# Reshaping an antibody Fv against the toxin RelE

The target was the addiction module toxin RelE from Sphingobacteriales: MHLEFLITEPFDNDMKSLLPVLQKRIKKTINSISGSLLNGKDKFTGRASMPHSFNLKDGLTSSLYLVEVGEGKKMIVAVDDDPIFDKLSLTLFRLVDNEKGDSVYKEIGQRLYKNQGLLK

The starting antibody Fv was: VH: QVQLVQSGSELKKPGASVRISCKASGYNAMNNALNWVRQAPGQGLEWMGWIYFYIEQITYAQAFTGRFVFSLDTSVNTAYLQINSLEAGDTAVYYCARSIKEERGALDYWGQGTLVTVSS VL: QSALTQPPSASGSPGQSVTISCTGTSSDSGRLRTISWYQQHPGSAPKLIIYEVSKKPSGVPDRFSGSKSGNTASLTVSGLQAEDEADYYCSSPGGINTMVFGGGTKLTVL

Folding the sequences together gives this model.
């Protein structure tokens, strides 16, 4: 089992808006807390939440998390299990201020699942 | 054109250190990992570990968790392998190699290799 | 930790077919979900010839093919040519966040 990071252009743009020292601290935190997914510990060392439910077809559940990453920031990330390659894929969608986390999480989830045809 | 260009061969004495460089060009490294692979004379390939450029995630194979140090300079798209306290058994060709985006374990572009010779 | 076993050598005559096996341990059968193969000529870096069990990068001849059954992957080289004489390595994901190479197979074209 290995961990894969898929960085989106919006996430990279969010990161690039920060001072370099903050970028380095946040990247270190993301590496540290993501390792817990491989060790069977609490998801993202207890920093993850799902502040909104999505009404998905066929009994599917969301894989989208809102994760505290320090420096007053949260990330929106999808965690997808890929049993063919024995990996977990983390798609990093946005890096936002703490107070925007819930609203951006909802926006990203609705757009993601609408585009996939998964909303009821 | 994807290229991985490594620094030249090194002749060292036991107890010294060496730093091998691998300059990546011709692609956006944001979602790619770079691997280090060792091949001792007449022997097979040994995976030493990898580094993800963007998130700066480093993983070492168990046998290489001590004297071997991966680092990178993202400003010049260059990865480094430092080997400390060199031993005669470190004599080998050291390759850097890029993982494909879809599968970290598939290495589609290789550097030319750097021969490190350790002799008294 | 997972290991990949290859025969140390294989041989065939020009125009013949040869198959090189790559077997994981039975306790690690899930780690053979995907396999890559590399060709290495003396003095050169390895070259990726198969990934995702059976897919070929651009420029790899059609005579190279890959397959998997259970815990064993196979590289088949048909229509053997002198230039196919090389060392061949398989690779797959290892333990947590790692990968592993097989021990290698020296292919001789007789």
């Amino acid at each position: 089992m290995h961990l894969e990071f898929l960085i989106t252009e919006p996430f990279d743009n969010d990161m690039k808006s920060l001072l370099p020292v903050l970028q380095k601290r946040i990247k270190k935190t993301i590496n540290s807390i993501s390792g817990s997914l491989l060790n069977g510990k609490d998801k993202f060392t207890g920093r993850a939440s799902m502040p909104h439910s999505f009404n998905l077809k066929d009994g599917l559940t969301s894989s989208l998390y809102l994760v505290e990453v320090g420096e007053g920031k949260k990330m929106i990330v999808a965690v997808d299990d890929d049993p063919i390659f024995d990996k977990l894929s983390l798609t990093l969608f946005r890096l936002v201020d703490n107070e925007k986390g819930d609203s951006v999480y909802k926006e990203i989830g609705q757009r993601l699942y609408k585009n996939q045809g998964l909303l009821k | 054109q994807v290229q991985l260009v490594q620094s030249g061969s090194e002749l060292k004495k036991p107890g010294a250190s060496v730093r091998i460089s691998c300059k990546a060009s011709g692609y956006n490294a944001m979602n790619n990992a770079l691997n280090w692979v060792r091949q001792a004379p007449g022997q097979g390939l040994e995976w030493m570990g990898w580094i993800y450029f963007y998130i700066e995630q480093i993983t070492y194979a168990q046998a290489f968790t001590g004297r071997f140090v991966f680092s990178l300079d993202t400003s010049v798209n260059t990865a480094y392998l430092q080997i400390n306290s060199l031993e005669a058994g470190d004599t080998a060709v050291y390759y850097c190699a890029r993982s494909i985006k879809e599968e970290r374990g598939a290495l589609d572009y290789w550097g030319q290799g750097t021969l490190v010779t350790v002799s008294s | 930790q997972s290991a990949l076993t290859q025969p140390p050598s294989a041989s065939g005559s020009p125009g013949q077919s040869v198959t090189i096996s790559c077997t994981g341990t039975s306790s690690d059968s899930g780690r053979l979900r995907t396999i890559s193969w590399y060709q290495q000529h003396p003095g050169s870096a390895p070259k990726l010839i198969i990934y995702e069990v059976s897919k070929k990068p651009s420029g790899v001849p059609d005579r190279f093919s890959g397959s998997k059954s259970g815990n064993t992957a196979s590289l088949t080289v048909s229509g053997l040519q002198a230039e196919d004489e090389a060392d061949y390595y398989c690779s797959s994901p290892g333990g947590i966040n790692t990968m592993v190479f097989g021990g290698g197979t020296k292919l001789t074209v007789l």

H: and L: mark the antibody's heavy and light chains, each numbered sequentially; unprefixed residues belong to the target. The site comprised the N-terminal strand (His2 to Ile7), helical surfaces around Asp12 and from Lys27 to Leu38, and a loop around Phe85. All structures and binding verdicts here came from computation, not experiment.

## H:Asn31Gly and L:Glu52Ala

H:Asn31 lay against Leu6 and Ile7, hydrogen-bonding to the Ile7 backbone, while L:Glu52 touched Phe85. Swapping both was predicted to be harmful.

Alanine still reached Phe85, but glycine made no lasting contact, and neighbouring H:Met30 lost Ile7 and Asp12. The heavy-chain swap seemed the likelier cause, since glycine has no side chain to hold the strand's edge.

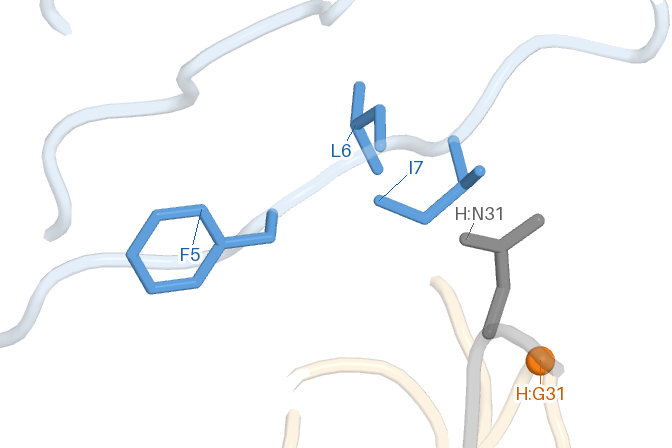
H:Asn31Gly beside Phe5, Leu6 and Ile7, with the old side chain gray, the new one orange and target residues blue. These views use one predicted model apiece and draw its polar contacts as dashes; the text follows the consensus of the predictions, so the two can differ.

## H:Tyr54Phe and L:Asn97Tyr

H:Tyr54 sat among Ile7, Phe11, Asp12 and Lys27, hydrogen-bonding to Asp12. L:Asn97 bonded to the Met1 and Leu3 backbones and touched His2 and Leu38. This candidate was predicted to be very harmful.

No reliable binding pose emerged. Losing either the tyrosine's hydroxyl or the asparagine's compact amide could have been responsible.

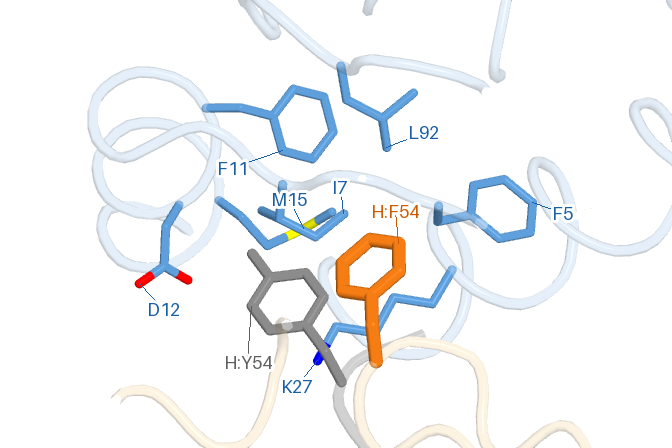
H:Tyr54Phe with Ile7, Phe11, Asp12 and Lys27.

## H:Gln57Phe and L:Thr34Ile

H:Gln57 rested on Phe5 and Asn31, and L:Thr34 grazed Ile84 and Phe85. The pair was predicted to be helpful and entered the working design.

The phenylalanine additionally reached Leu3, Gly35 and Leu38, while the isoleucine settled against Phe85. Covering more nonpolar surface probably outweighed the contacts that H:Trp50 and H:Ile55 gave up, though the credit could not be divided.

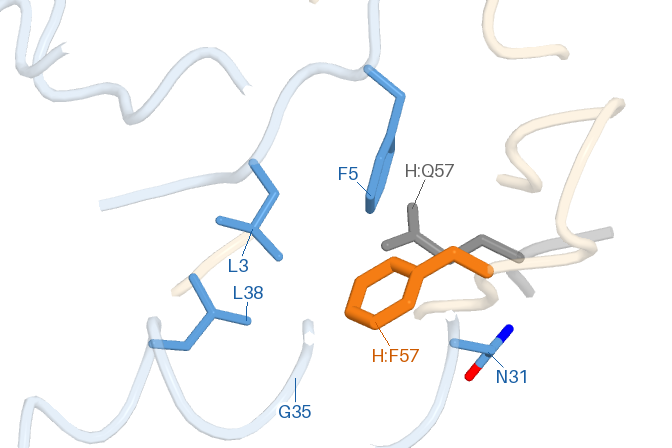
H:Gln57Phe with Leu3, Phe5, Asn31, Gly35 and Leu38.

## H:Tyr54Val and L:Arg33Gln

H:Tyr54 spanned Ile7, Phe11, Asp12, Met15 and Lys27, whereas L:Arg33 had no consistent partner. These swaps were predicted to be harmful.

The glutamine likewise found no partner. Valine touched Ile7 and bonded to Lys27 through its backbone, but was apparently too short to fill the pocket and could not bond to Asp12. A new salt bridge from H:Glu56 to Lys27 did not compensate.

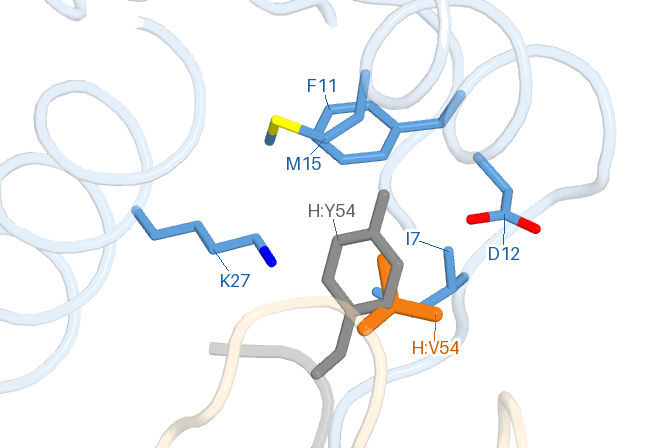
H:Tyr54Val with Ile7, Phe11, Asp12, Met15 and Lys27.

## H:Ile55Leu

H:Ile55 contacted Phe5 and Ile30, with its backbone bonded to Asn31. Predicted to be helpful, this lone swap was carried forward.

Leucine preserved those interactions and regained contact with Lys27, while L:Pro93 met His2. Branching farther from the backbone probably fitted the space between strand and helix better.

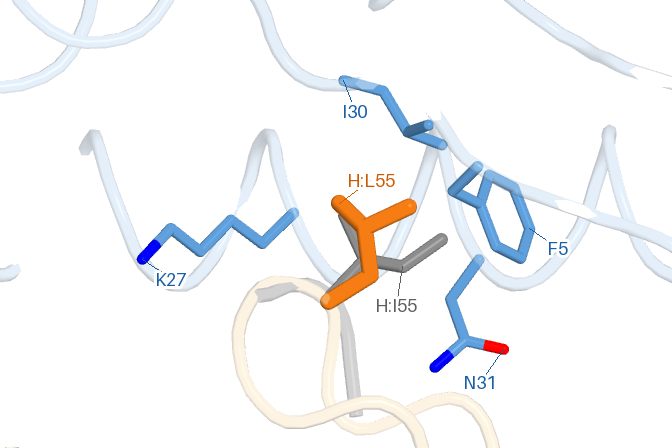
H:Ile55Leu with Phe5, Lys27, Ile30 and Asn31.

## H:Leu55Lys, H:Glu102Asp, H:Arg104Leu and L:Gly95Ser

H:Leu55 nestled among Phe5, Lys27 and Ile30, and H:Glu102 brushed Lys87. H:Arg104 touched His2 and bonded to the Leu3 backbone; L:Gly95 had no regular contact. Together, the swaps were predicted to be severely harmful.

The complex could not be modelled with confidence. Placing a positive charge in a greasy space beside Lys27 was one plausible cause, and losing the arginine's hydrogen bond was another.

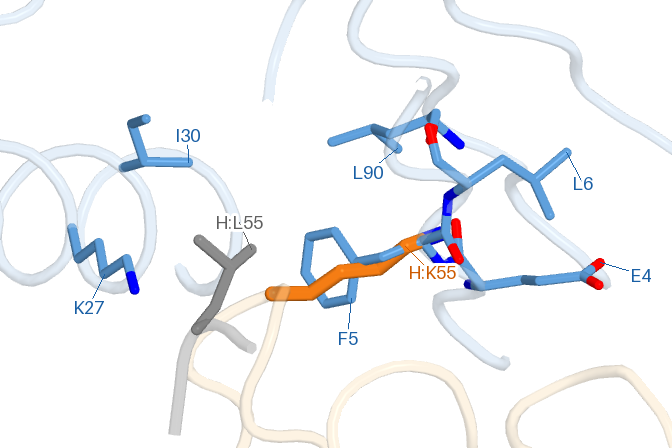
H:Leu55Lys laid onto the earlier design's pose, near Phe5, Lys27 and Ile30.

## H:Lys101Gln and L:Gly30Arg

H:Lys101 only skimmed Glu4, Phe5 and Leu6, and L:Gly30 did not engage the target. The candidate was predicted to be helpful, so it became the working design.

Glutamine hydrogen-bonded to the Phe5 backbone. Arginine lay along Ile84, bonded to the Pro83 backbone and formed a salt bridge with Asp86. Either could have contributed by satisfying exposed polar groups.

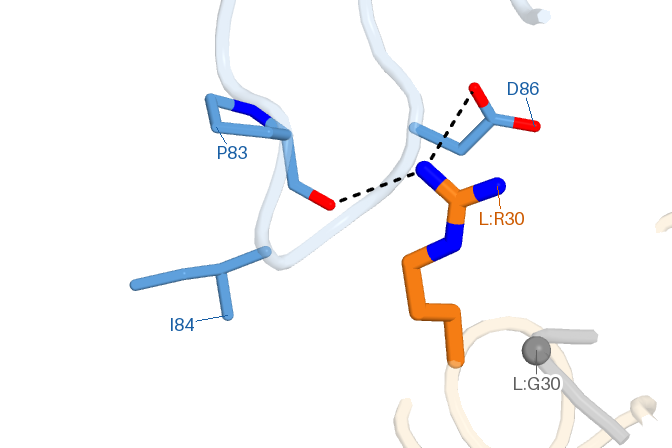
L:Gly30Arg with Pro83, Ile84 and Asp86.

## H:Phe57His

H:Phe57 covered Leu3, Phe5, Asn31, Ser34, Gly35 and Leu38. Histidine there was predicted to be strongly harmful.

It gained a hydrogen bond to Asn31 but otherwise held only Phe5, and some light-chain contacts around Ile84 and Asp86 faded. A smaller, polar ring seemed a poor match for this largely nonpolar patch.

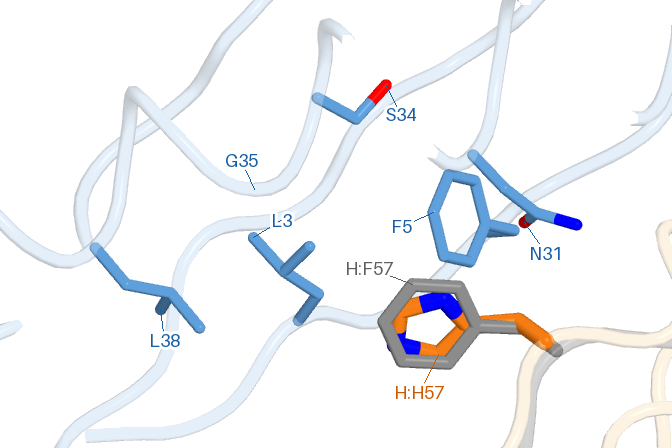
H:Phe57His with Leu3, Phe5, Asn31 and Leu38.

## H:Phe57Asn and L:Ile96Thr

This candidate replaced the same broadly seated phenylalanine, along with L:Ile96, which leaned on Leu38. The combination was predicted to be harmful.

Threonine kept Leu38. Asparagine, like histidine, touched only Phe5 and Asn31 and bonded to the latter, again suggesting that a hydrogen bond could not replace nonpolar coverage. The contacts did not explain why this loss was milder.

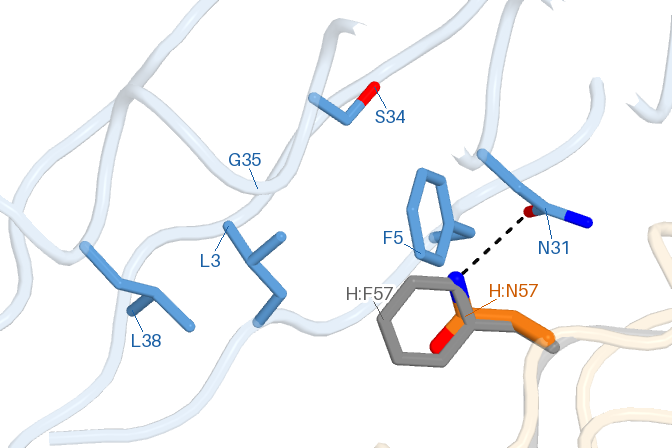
H:Phe57Asn with Leu3, Phe5, Asn31 and Leu38.

## L:Arg30Gly

L:Arg30 engaged Pro83, Ile84 and Asp86. Returning it to glycine was predicted to be harmful.

Only a faint touch on Ile84 remained. Because H:Gln101 stayed in place, this isolated the arginine's value, which probably lay in its reach and its charge pairing with Asp86.

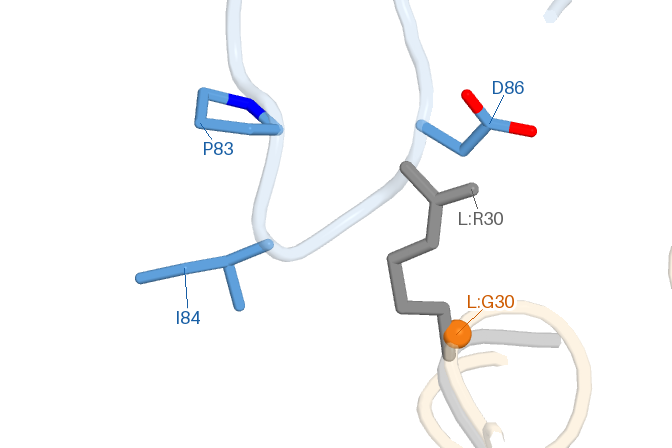
L:Arg30Gly with Pro83, Ile84 and Asp86.

## H:Tyr54Asn and H:Arg104Ser

H:Tyr54 still occupied its pocket by Asp12, while H:Arg104 now rested on Phe85, near the like-charged Lys87. Shortening both was predicted to be very harmful.

No trustworthy pose was found. Asparagine can hydrogen-bond but presumably lacked the tyrosine's reach and bulk; the serine may have added to the damage.

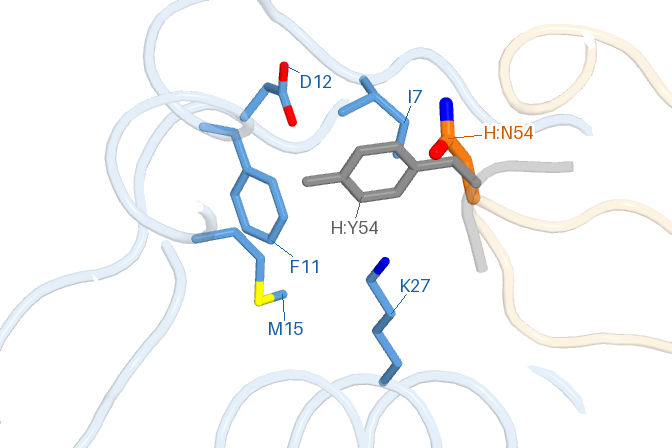
H:Tyr54Asn laid onto the earlier design's pose, near Ile7, Phe11, Asp12 and Lys27.

## H:Asn31Ile and H:Tyr52Asn

H:Asn31 held Leu6 and Ile7, while H:Tyr52 lay on Phe5 and bonded to the Leu3 backbone. These swaps were predicted to be highly harmful.

Both replacements merely grazed Phe5. The candidate had shed backbone-directed hydrogen bonds and an aromatic contact at once, likely loosening its hold on the strand.

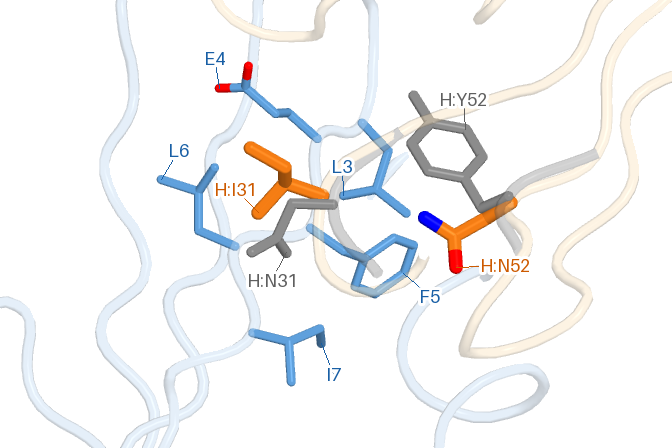
H:Asn31Ile and H:Tyr52Asn beside the strand from Leu3 to Ile7.

## H:Tyr54Met, H:Leu55Met, H:Glu102Arg and L:Gly95Ser

H:Tyr54 and H:Leu55 filled the space between strand and helices, whereas H:Glu102 and L:Gly95 only brushed Glu4 and Met1, respectively. The set was predicted to be severely harmful.

H:Met55 kept leucine's contacts, and the arginine and serine stayed peripheral. H:Met54 lost Phe11 and the Asp12 hydrogen bond, making it the leading suspect, although L:Arg33 also let go of Ile84 and Phe85.

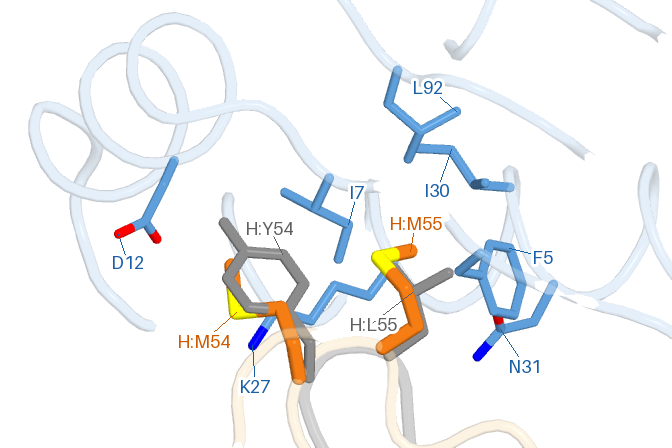
H:Leu55Met and H:Tyr54Met with Phe5, Ile7, Asp12, Lys27 and Ile30.

## H:Met30Ile, H:Tyr52Phe, H:Glu102Arg and H:Gly105Phe

H:Met30 touched Ile7 and Asp12, and H:Tyr52 engaged Leu3 and Phe5. H:Glu102 skimmed Glu4, while H:Gly105 had no stable partner. This combination was predicted to be helpful and joined the working design.

Isoleucine kept methionine's contacts, and arginine remained marginal. H:Phe52 gave up the Leu3 bond but covered Phe5 and Ile7, H:Phe105 reached His2, and H:Trp50 met Phe5. Extra aromatic contact along the strand was a plausible explanation, though no swap was isolated.

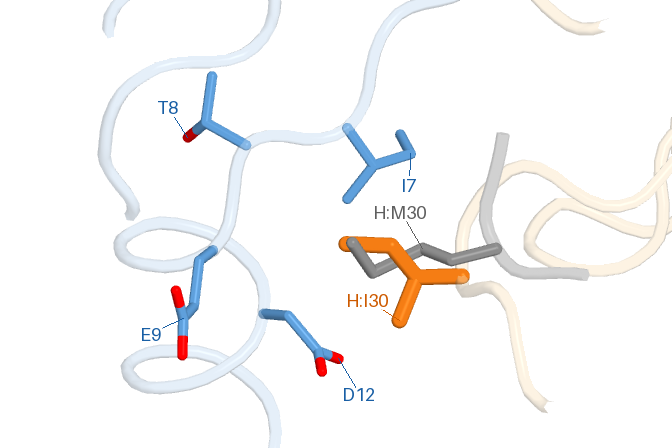
H:Met30Ile with Ile7, Thr8, Glu9 and Asp12.

## L:Asn97Trp

L:Asn97 made hydrogen bonds along Met1, His2 and Leu3 and touched Leu38. Tryptophan in its place was predicted to be very harmful.

It made no sustained contact, and H:Arg104 lost its bond to Leu3. The large ring probably could not fit where the small amide had secured the N-terminus, which might also explain the earlier result with tyrosine here.

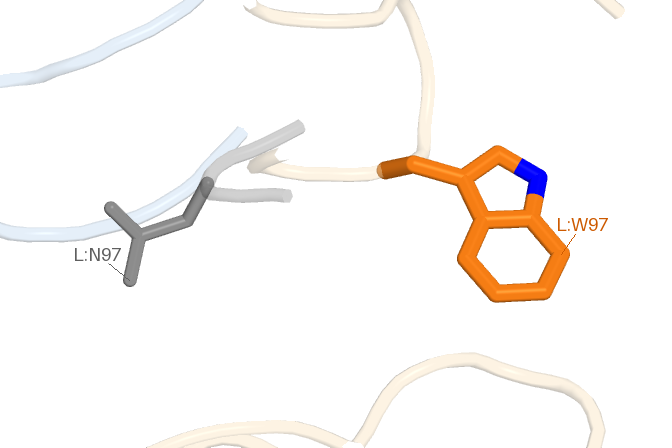
L:Asn97Trp with the old binder laid onto the new pose and no target residue near enough to draw.

## The final design

The best design overall was: VH: QVQLVQSGSELKKPGASVRISCKASGYNAINNALNWVRQAPGQGLEWMGWIFFYLEFITYAQAFTGRFVFSLDTSVNTAYLQINSLEAGDTAVYYCARSIQRERFALDYWGQGTLVTVSS VL: QSALTQPPSASGSPGQSVTISCTGTSSDSRRLRIISWYQQHPGSAPKLIIYEVSKKPSGVPDRFSGSKSGNTASLTVSGLQAEDEADYYCSSPGGINTMVFGGGTKLTVL

It carried H:Met30Ile, H:Tyr52Phe, H:Ile55Leu, H:Gln57Phe, H:Lys101Gln, H:Glu102Arg, H:Gly105Phe, L:Gly30Arg and L:Thr34Ile. It was predicted to bind far better than the start, with a confidently modelled interface.

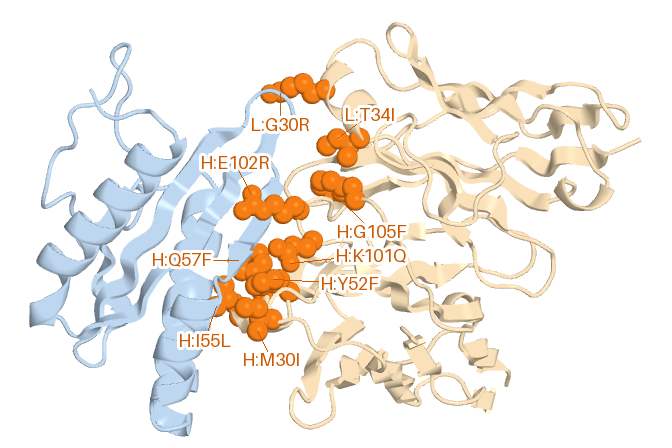
The whole final complex, with the target pale blue, the binder pale orange and side chains differing from the start as orange spheres.

## What this target wants from a binder

The predictions favored nonpolar side chains between the N-terminal strand and the neighbouring helix: phenylalanine at H:57 over Leu3 and Phe5, and leucine at H:55 against Ile30 and Lys27. Phenylalanines at H:52 and H:105 and isoleucines at H:30 and L:34 had support only in combination.

They also favored well-placed polar groups: asparagines at H:31 and L:97 for the strand's backbone, and arginine at L:30 for Asp86. Tyrosine at H:54 offered both bulk and a bond to Asp12; every candidate replacing it fared worse, although each included other swaps.

The changes to avoid, on these predictions, were polar residues at H:57, bulky rings at L:97, removal of the L:30 arginine and, less certainly, charge at H:55 or replacement of H:Asn31, H:Tyr54 or H:Arg104.